# Redesigning a nanobody against a HIT domain protein

The target was a HIT domain-containing protein from an unclassified Chloroflexota bacterium, and the sequence may cover only one domain: MGLSSLRGDRAVRCRLVGSDCQICAKHRGEGPLGGELVTRIDGFWIYHAPAGKDGLASLGHLLIESDRHAPYLDNLNKTEAAALGRLRTRLAGALRAELAVEQVFAAVIGRGIAHFHEHVFARHAGTPDDVPWHLSDEAAPRADRAAVTELARRLGQRLTTT

The starting binder was a 118-residue nanobody: QVQLVESGGGLVQPGGSLRLSCVASGFTDDNWVMNWFRQAPGKEREFVAGVNRLLGLTYYADSVKGRFTVSRDDAKNTVYLQMNSLKPEDTGVYYCKRSVFLSSDSLWGQGTQVTVSS

In silico complex, binder last:
């Protein structure tokens, strides 16, 4: 697919003020950002979020990243916005089907990198009641690479067979 | 070089007060979370209190609500834990843990001992 092909007039160059965009680089298989690819669907890349330096990840923390370099939520075009709405719901359902989940949250923050991404993360069943909602991901089971890879594989199958 | 240093622990009688400090250096992010945990001998590390800078929230475990207060001084890159009405069950090593909100990367301090005994 060429640089100016499908959404040409809305395409954004993959560069930030004097530096390369780290999420665009990630999509090319380059740079320091990690994560386990779930699938590419409807103009987005779906990842499981990367492990920390201890080699463990918060199980069930997903990232929806735009394929096009759209910096912020309000930069998504109509097609992308509609697809995002469906994807977050499908991902919440997939997480609930694969994990014992009390609730799924979604958040768009983006203070560090101006390339659209949305967090979709689980509050696992058994999380103590006094853990605040915004720490649900921190309280998640810490998963090794094998567990993350298997979850990503199963989520990908669900998203691509529907 | 990134570091977290806790200080302010000590020996105190029941009903007393202590203020712990957690000083962060070498960090540049502004969407951080700083949580206090404690660990009594033979027990698992447990959450005590914390602050989510991005959301502007402070929050507490039920066992410390009304007795402990988290505060911060951003100019000094410091988070404080004011501990009042201390009880023997508050005894343990207190750790600060810093992370970026919704990131698996985090860093623990080395801990400071709090002992509450008569």
């Amino acid at each position: 697919m060429g640089l100016s092909s499908l959404r040409g007039d809305r395409a954004v160059r993959c560069r930030l003020v004097g530096s390369d965009c780290q999420i665009c680089a990630k999509h090319r298989g380059e740079g320091p950002l990690g994560g386990e690819l779930v699938t590419r669907i409807d103009g987005f890349w779906i990842y499981h979020a990367p492990a920390g330096k201890d080699g463990l990840a918060s199980l069930g923390h997903l990232l929806i990243e735009s394929d096009r370099h759209a910096p912020y939520l309000d930069n998504l075009n109509k097609t992308e916005a509609a697809a995002l709405g469906r994807l977050r719901t499908r991902l919440a359902g997939a997480l609930r089907a694969e994990l014992a989940v009390e609730q799924v949250f979604a958040a768009v923050i983006g203070r560090g990198i101006a390339h659209f991404h949305e967090h979709v993360f689980a509050r696992h069943a058994g999380t103590p009641d006094d853990v605040p909602w915004h720490l649900s991901d921190e309280a998640a089971p810490r998963a090794d690479r094998a567990a993350v890879t298997e979850l990503a594989r199963r989520l990908g199958q669900r998203l691509t067979t529907t | 070089q990134v570091q977290l240093v806790e200080s302010g622990g000590g020996l105190v009688q029941p009903g007393g007060s202590l203020r712990l400090s957690c000083v962060a250096s070498g960090f540049t992010d502004d969407n951080w979370v700083m949580n206090w945990f404690r660990q009594a001998p033979g027990k698992e590390r447990e959450f005590v209190a914390g602050v989510n800078r991005l959301l502007g929230l402070t929050y507490y475990a039920d066992s410390v609500k009304g007795r402990f207060t988290v505060s911060r001084d951003d100019a000094k890159n410091t988070v404080y834990l004011q501990m009042n009405s201390l009880k023997p069950e508050d005894t343990g090593v207190y750790y600060c843990k810093r992370s970026v909100f919704l990131s698996s990367d985090s860093l623990w301090g080395q801990g400071t001992q709090v002992t509450v005994s008569s």

The site combined strand residues (His61, Ala107, His119, Phe121), helical residues (Asp137, Glu138) and several loops. These loops supplied Ser5, Pro50 to Lys53, Ile109, Arg111, Asp130 and the stretch Pro132, Trp133, His134, Leu135. At the outset, the nanobody's CDR2 lay mainly along that stretch, CDR3 reached the strands and Lys53, and CDR1 met Arg111 and Glu138. Residues are numbered sequentially along each chain, not by an antibody scheme.

Every structure and binding effect described here was computed, not measured. A script chose the substitutions, applying them each time to the best design so far.

## Design 1: Y59L

Y59L, in CDR2, was predicted to diminish binding sharply. The nanobody's Tyr59 had rested against the target's Pro132, His134 and Leu135, and with leucine there the complex could not be modelled reliably. Leucine is hydrophobic but lacks the flat aromatic face that suits proline and histidine rings, which may explain the loss. The starting design stayed.

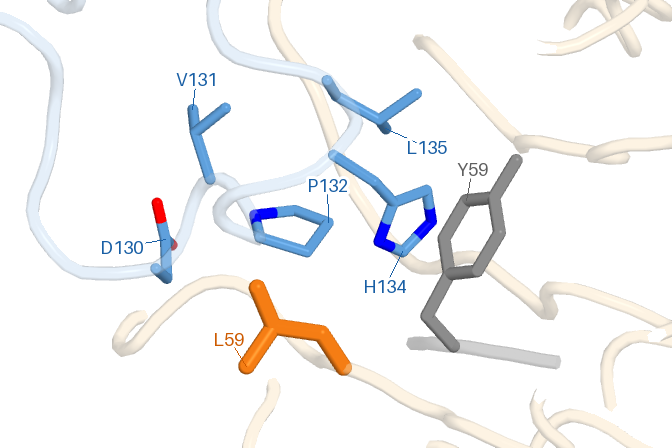
Y59L beside the target's Pro132, His134 and Leu135, with the old side chain in gray, the new one in orange and target residues in blue. Throughout, dashed lines are the polar contacts of just the one model drawn; a bond that most other predictions lack is treated as absent in the text.

## Design 2: N52T and Y59N

Pairing N52T with Y59N in CDR2 was predicted to destabilize the complex severely. The nanobody's Asn52 had touched and hydrogen-bonded to the target's His134, which also neighboured Tyr59. No trustworthy binding arrangement emerged after the change. Both replacements were smaller and could have left His134 poorly supported, but their effects could not be separated. Neither was kept.

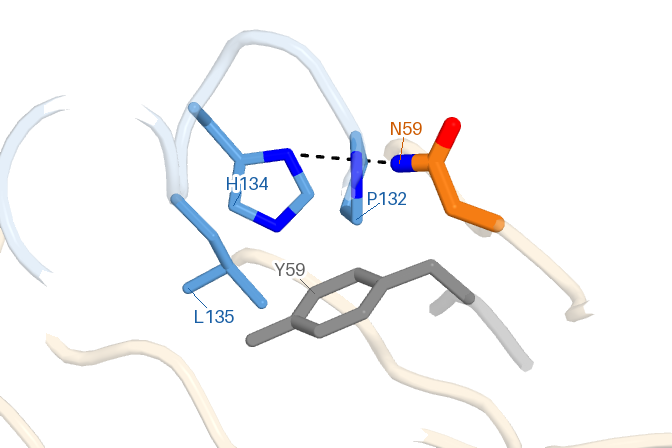
Y59N with the target's Pro132, His134 and Leu135.

## Design 3: Y59R

A large drop in binding was predicted for Y59R, which was discarded. The placement of the nanobody became uncertain once Tyr59 no longer covered the target's Pro132, His134 and Leu135. Arginine has length and a planar tip, but a flexible, charged side chain is probably a poor stand-in for a rigid ring on this largely nonpolar patch.

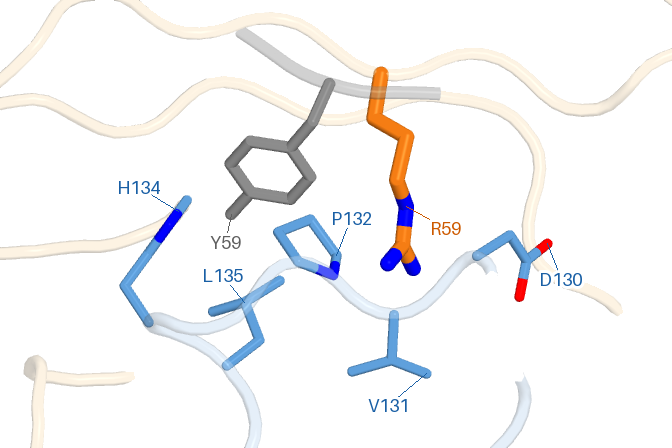
Y59R next to the target loop from Asp130 to Leu135.

## Design 4: V33Y and L55N

V33Y in CDR1 and L55N in CDR2 together were predicted to diminish binding. Where Val33 had only grazed the target's Leu135 and Glu138, tyrosine pressed against His134 and Leu135 and hydrogen-bonded to His134. Asn55, however, kept none of leucine's steady contact with the target's Trp133 and His134.

The nanobody also shifted. Its Phe101 and Leu102 gained contacts, but Asn52 let go of His134 and Asp30 lost its salt bridge to the target's Arg111. The new interactions apparently did not repay the lost ones, and the starting design remained the best so far.

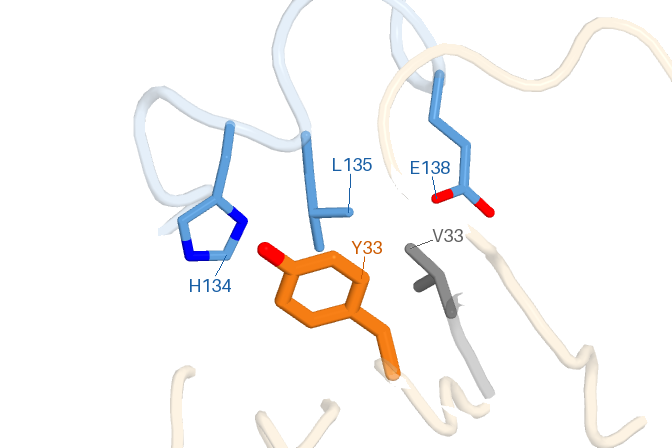
V33Y alongside the target's His134, Leu135 and Glu138.

## Design 5: G56N and L107Y

The combination of G56N in CDR2 and L107Y in CDR3 was predicted to boost binding. Neither original residue had touched the target consistently, and Asn56 did not either. Tyr107 reached the target's Lys53, while the nanobody's Asp105 gained contact with the neighbouring Gly52.

An aromatic ring can lie favorably along a lysine's hydrocarbon stem, so tyrosine offered the more visible explanation, though it was not tested alone. Both substitutions were carried forward.

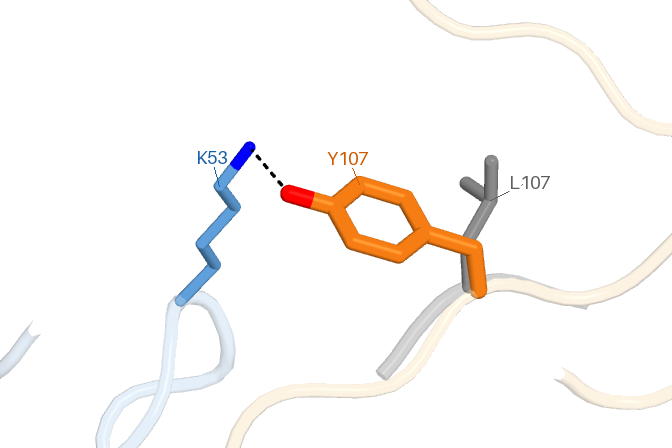
L107Y and the target's Lys53.

## Design 6: F101W

F101W, in CDR3, was predicted to stabilize the complex. Phenylalanine had sat against the target's Ile109 and His134. Tryptophan kept those partners, extended to Trp133 and hydrogen-bonded to the backbone of His134. Its larger ring system carries an NH group that phenylalanine lacks, which plausibly suited a hydrophobic surface edged by exposed backbone.

Elsewhere, the nanobody's Asn31 and Val33 settled against the target's Arg111 and Leu135, respectively. Its Leu54 eased away from Ile109 and Leu57 from His134, and Ser104 lost a hydrogen bond to the backbone of the target's Ser58. This became the best design so far.

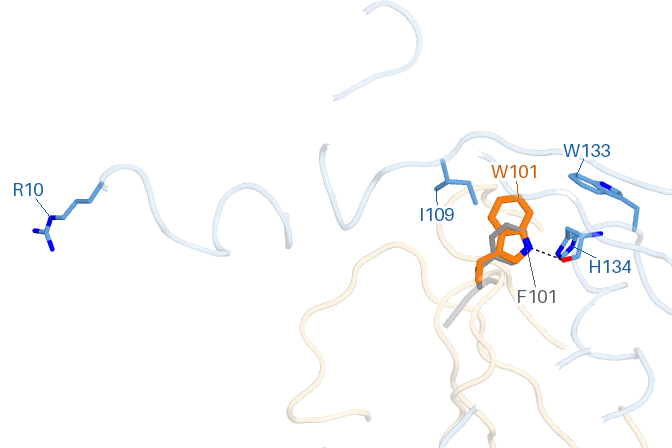
F101W among the target's Ile109, Trp133 and His134.

## Design 7: L54E and S104R

Introducing L54E in CDR2 with S104R in CDR3 was predicted to destabilize the complex. The nanobody's Leu54 had leaned on the target's Arg111, and glutamate added a salt bridge there along with contact to Ile109. Ser104 had hydrogen-bonded to the backbone of the target's Pro50. Arginine instead spread across the target's Ala51, Gly52, Ala57 and Ser58, forming a salt bridge with its Asp54 and a hydrogen bond to its Leu56 backbone.

But Arg104 also came close to the like-charged Arg142 of the target. The nanobody's Asn31 lost touch with Arg111, and Asp105 lost its hydrogen bond to the target's Lys53 backbone. Repulsion and these losses may have outweighed the new salt bridges, and the pair was dropped.

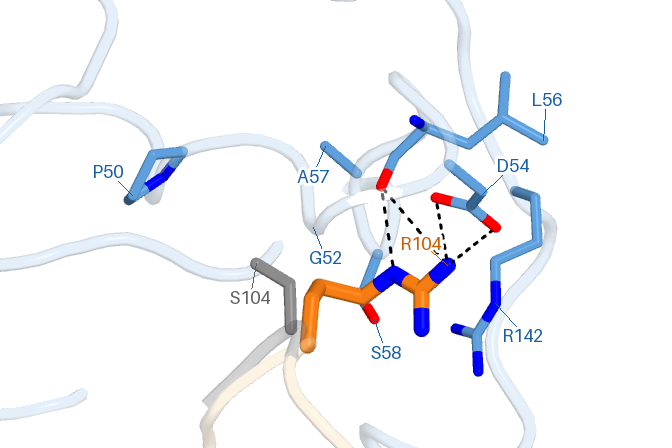
S104R with the target's Pro50, Asp54, Leu56 and Arg142.

## Design 8: L57T and S103G

Binding was predicted to get a boost from L57T in CDR2 plus S103G in CDR3. Position 57 merely brushed the target's His134 before and after, and position 103 had no lasting contact in either form. The nanobody's Ser104 did draw closer to the target's Pro50. Glycine might have let CDR3 bend more comfortably, but the contacts did little to explain the gain. Both substitutions were retained.

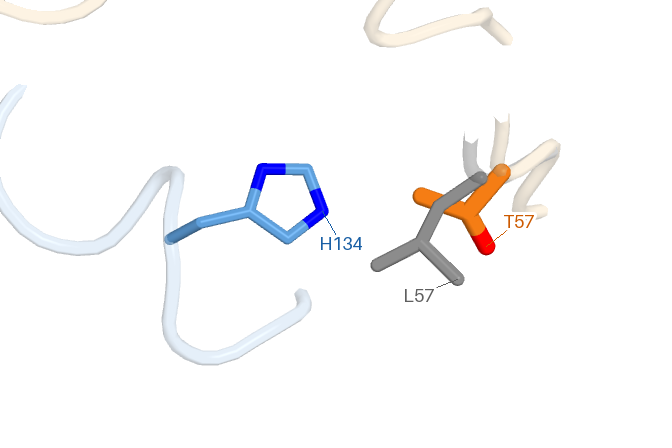
L57T near the target's His134.

## Design 9: Y59R

On this updated background, Y59R was predicted to destabilize the complex greatly. Tyr59 had still been covering the target's Pro132, His134 and Leu135, and the arginine variant had no dependable modelled position. The gains elsewhere evidently could not make up for the ring, so tyrosine stayed.

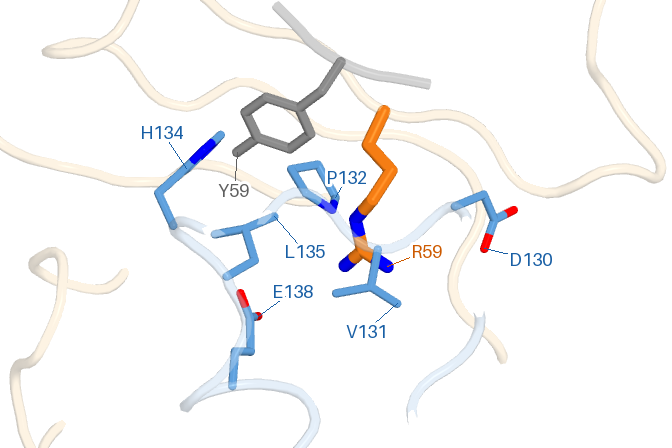
Y59R with the target's Pro132, His134, Leu135 and Glu138.

## Design 10: W101T and L102W

The adjacent CDR3 substitutions W101T and L102W were predicted to diminish binding drastically. Trp101 had engaged the target's Ile109, Trp133 and His134, while Leu102 had nestled among His61, His119, Phe121 and Asp137. The variant could not be placed with confidence.

Threonine probably covered too little surface at 101, and tryptophan may have been too bulky at 102. Either could have been responsible, and neither was carried forward.

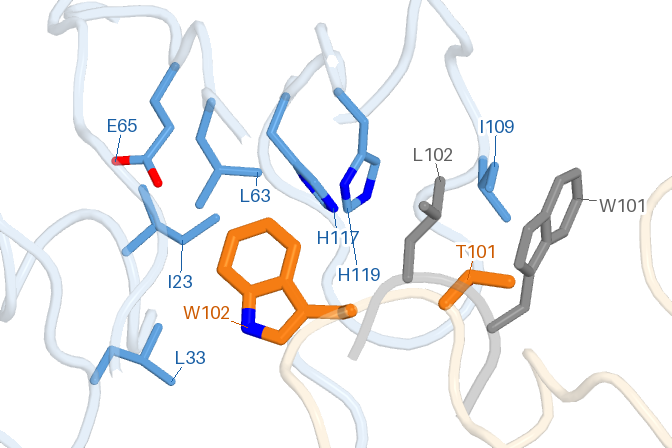
W101T and L102W with target residues including Leu63, Ile109, His117 and His119.

## Design 11: N35T

N35T, in CDR1, was predicted to boost binding. Asn35 had hydrogen-bonded to the target's Glu138, whereas threonine only skimmed Leu135. Glu138 found another hydrogen-bond partner in the nanobody's Ser99, and Phe47 in the framework came against the target's Asp130.

The shorter side chain may have let the surfaces settle together, with the lost hydrogen bond replaced from a different position. This design became the best so far.

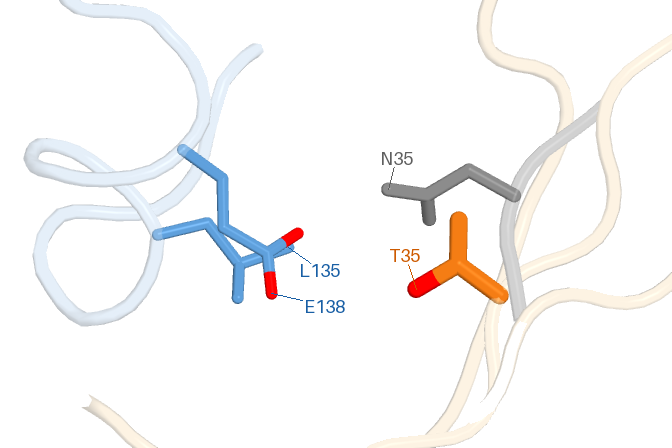
N35T beside the target's Leu135 and Glu138.

## Design 12: L54T and D105K

With L54T in CDR2 and D105K in CDR3, the complex was predicted to be destabilized. Position 54 stayed marginal, with leucine lightly touching the target's Ile109 and threonine lightly touching Ile109 and Arg111. Asp105 had lain against the target's Lys53 and hydrogen-bonded to its backbone, but lysine made no steady contact. The nanobody's Ser104 also lost its bond to the target's Pro50 backbone, although Leu102 gained contact with Ile109.

Reversing the charge beside Lys53 seemed the likelier cause, though it was not isolated. The pair was set aside.

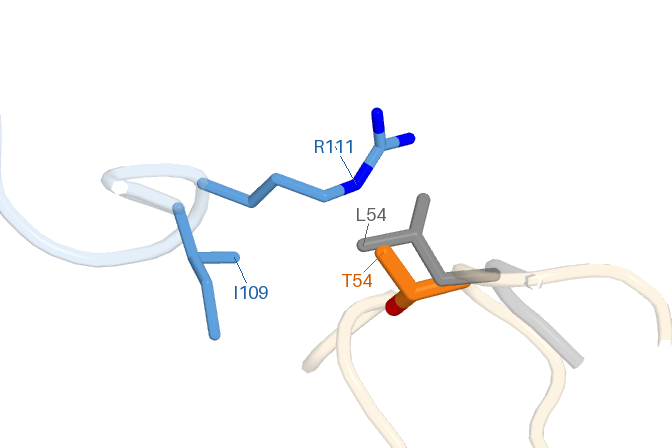
L54T near the target's Ile109 and Arg111.

## Design 13: Y59R

Y59R, now in the presence of Thr35, was predicted to diminish binding steeply. As before, removing the tyrosine from the target's Pro132, His134 and Leu135 left no credible model of the complex. The same result on different backgrounds suggested a local need for the ring, and Tyr59 was kept.

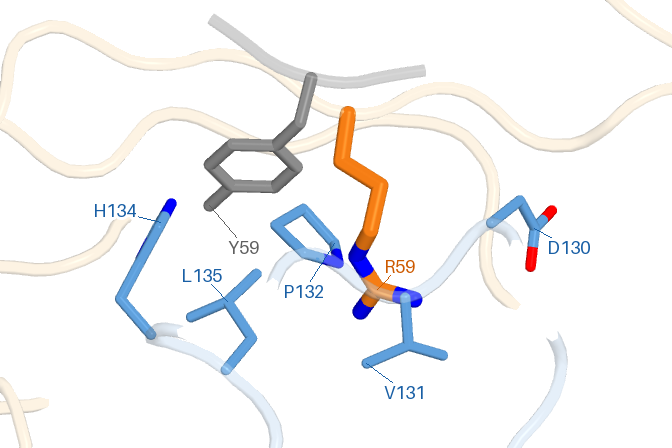
Y59R by the target's Asp130, Val131, Pro132, His134 and Leu135.

## Design 14: L102V

A major destabilization of the complex was predicted for L102V in CDR3. Leucine had reached the target's His61, His119, Phe121 and Asp137, and with valine the binding arrangement became unreliable. Valine is one carbon shorter and branches nearer the backbone, so it probably could not fill the same space. Hydrophobicity alone seemed insufficient, and leucine stayed.

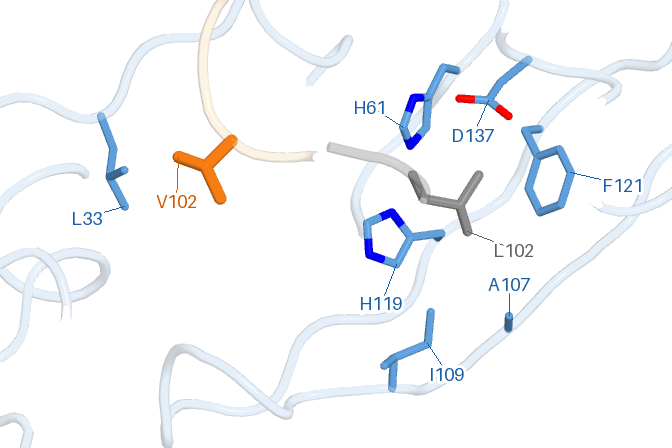
L102V, overlaid on the earlier design's pose, with the target's His61, His119, Phe121 and Asp137.

## Design 15: N52F and S104Y

N52F in CDR2 combined with S104Y in CDR3 was predicted to diminish binding substantially. Phe52 touched the target's His134 and Leu135 but could not make asparagine's hydrogen bond to His134. Tyr104 traded serine's bond to the target's Pro50 backbone for contact with Ala49, Pro50 and His61.

The nanobody moved, bringing its Tyr59, Tyr60 and Lys65 to the target's Asp130. Its Asn31, Val33 and Phe47 lost their respective contacts with Arg111, Leu135 and Asp130. Putting bulky rings in place of small hydrogen-bonding residues may have forced a poorer fit. Neither substitution was kept.

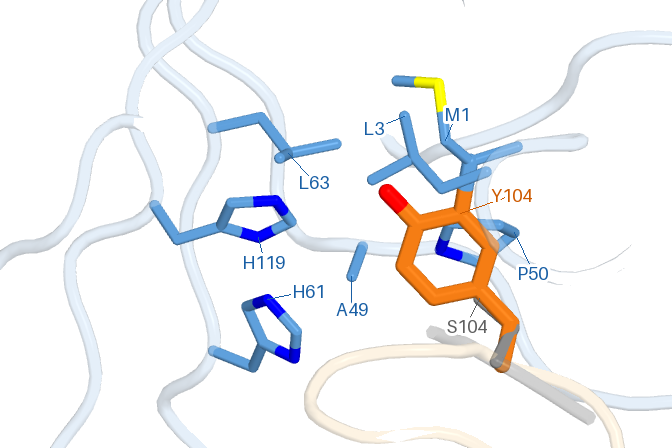
S104Y with the target's Ala49, Pro50 and His61.

## The overall best design

Design 11 finished best, carrying N35T, G56N, L57T, F101W, S103G and L107Y. It had a confidently modelled interface and was predicted to bind much more strongly than the starting nanobody.

Its sequence was: QVQLVESGGGLVQPGGSLRLSCVASGFTDDNWVMTWFRQAPGKEREFVAGVNRLLNTTYYADSVKGRFTVSRDDAKNTVYLQMNSLKPEDTGVYYCKRSVWLGSDSYWGQGTQVTVSS

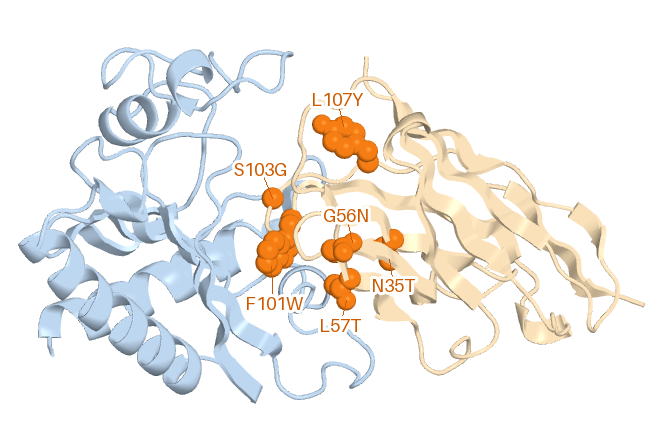
The final complex, with the target in pale blue, the nanobody in pale orange and side chains that differ from the start as orange spheres.

## What this target wants from a binder

The predictions favored a binder that enclosed the target's Pro132 to Leu135 loop, especially His134. That meant tyrosine at nanobody position 59 and tryptophan at 101, supported by a hydrogen-bonding asparagine at 52 and a hydrophobic leucine at 55. Position 102 favored leucine's reach into the space by the target's His61, His119 and Phe121.

Around this core, the favored design paired its Asp30 with the target's Arg111, and its Lys97 and Ser99 with Glu138, with the smaller threonine preferred at 35. Its Ser104 and Asp105 bonded to the target's backbone at Pro50 and Lys53. Asn56, Thr57, Gly103 and Tyr107 arrived in beneficial pairs, so their individual value remained unknown.

The clearest changes to avoid were removing the ring at 59 and shortening the side chain at 102. Paired substitutions also argued, less directly, against bulk at 52 or 104 and positive charge at 104 or 105. New contacts, even salt bridges, did not ensure stronger predicted binding when established ones were lost.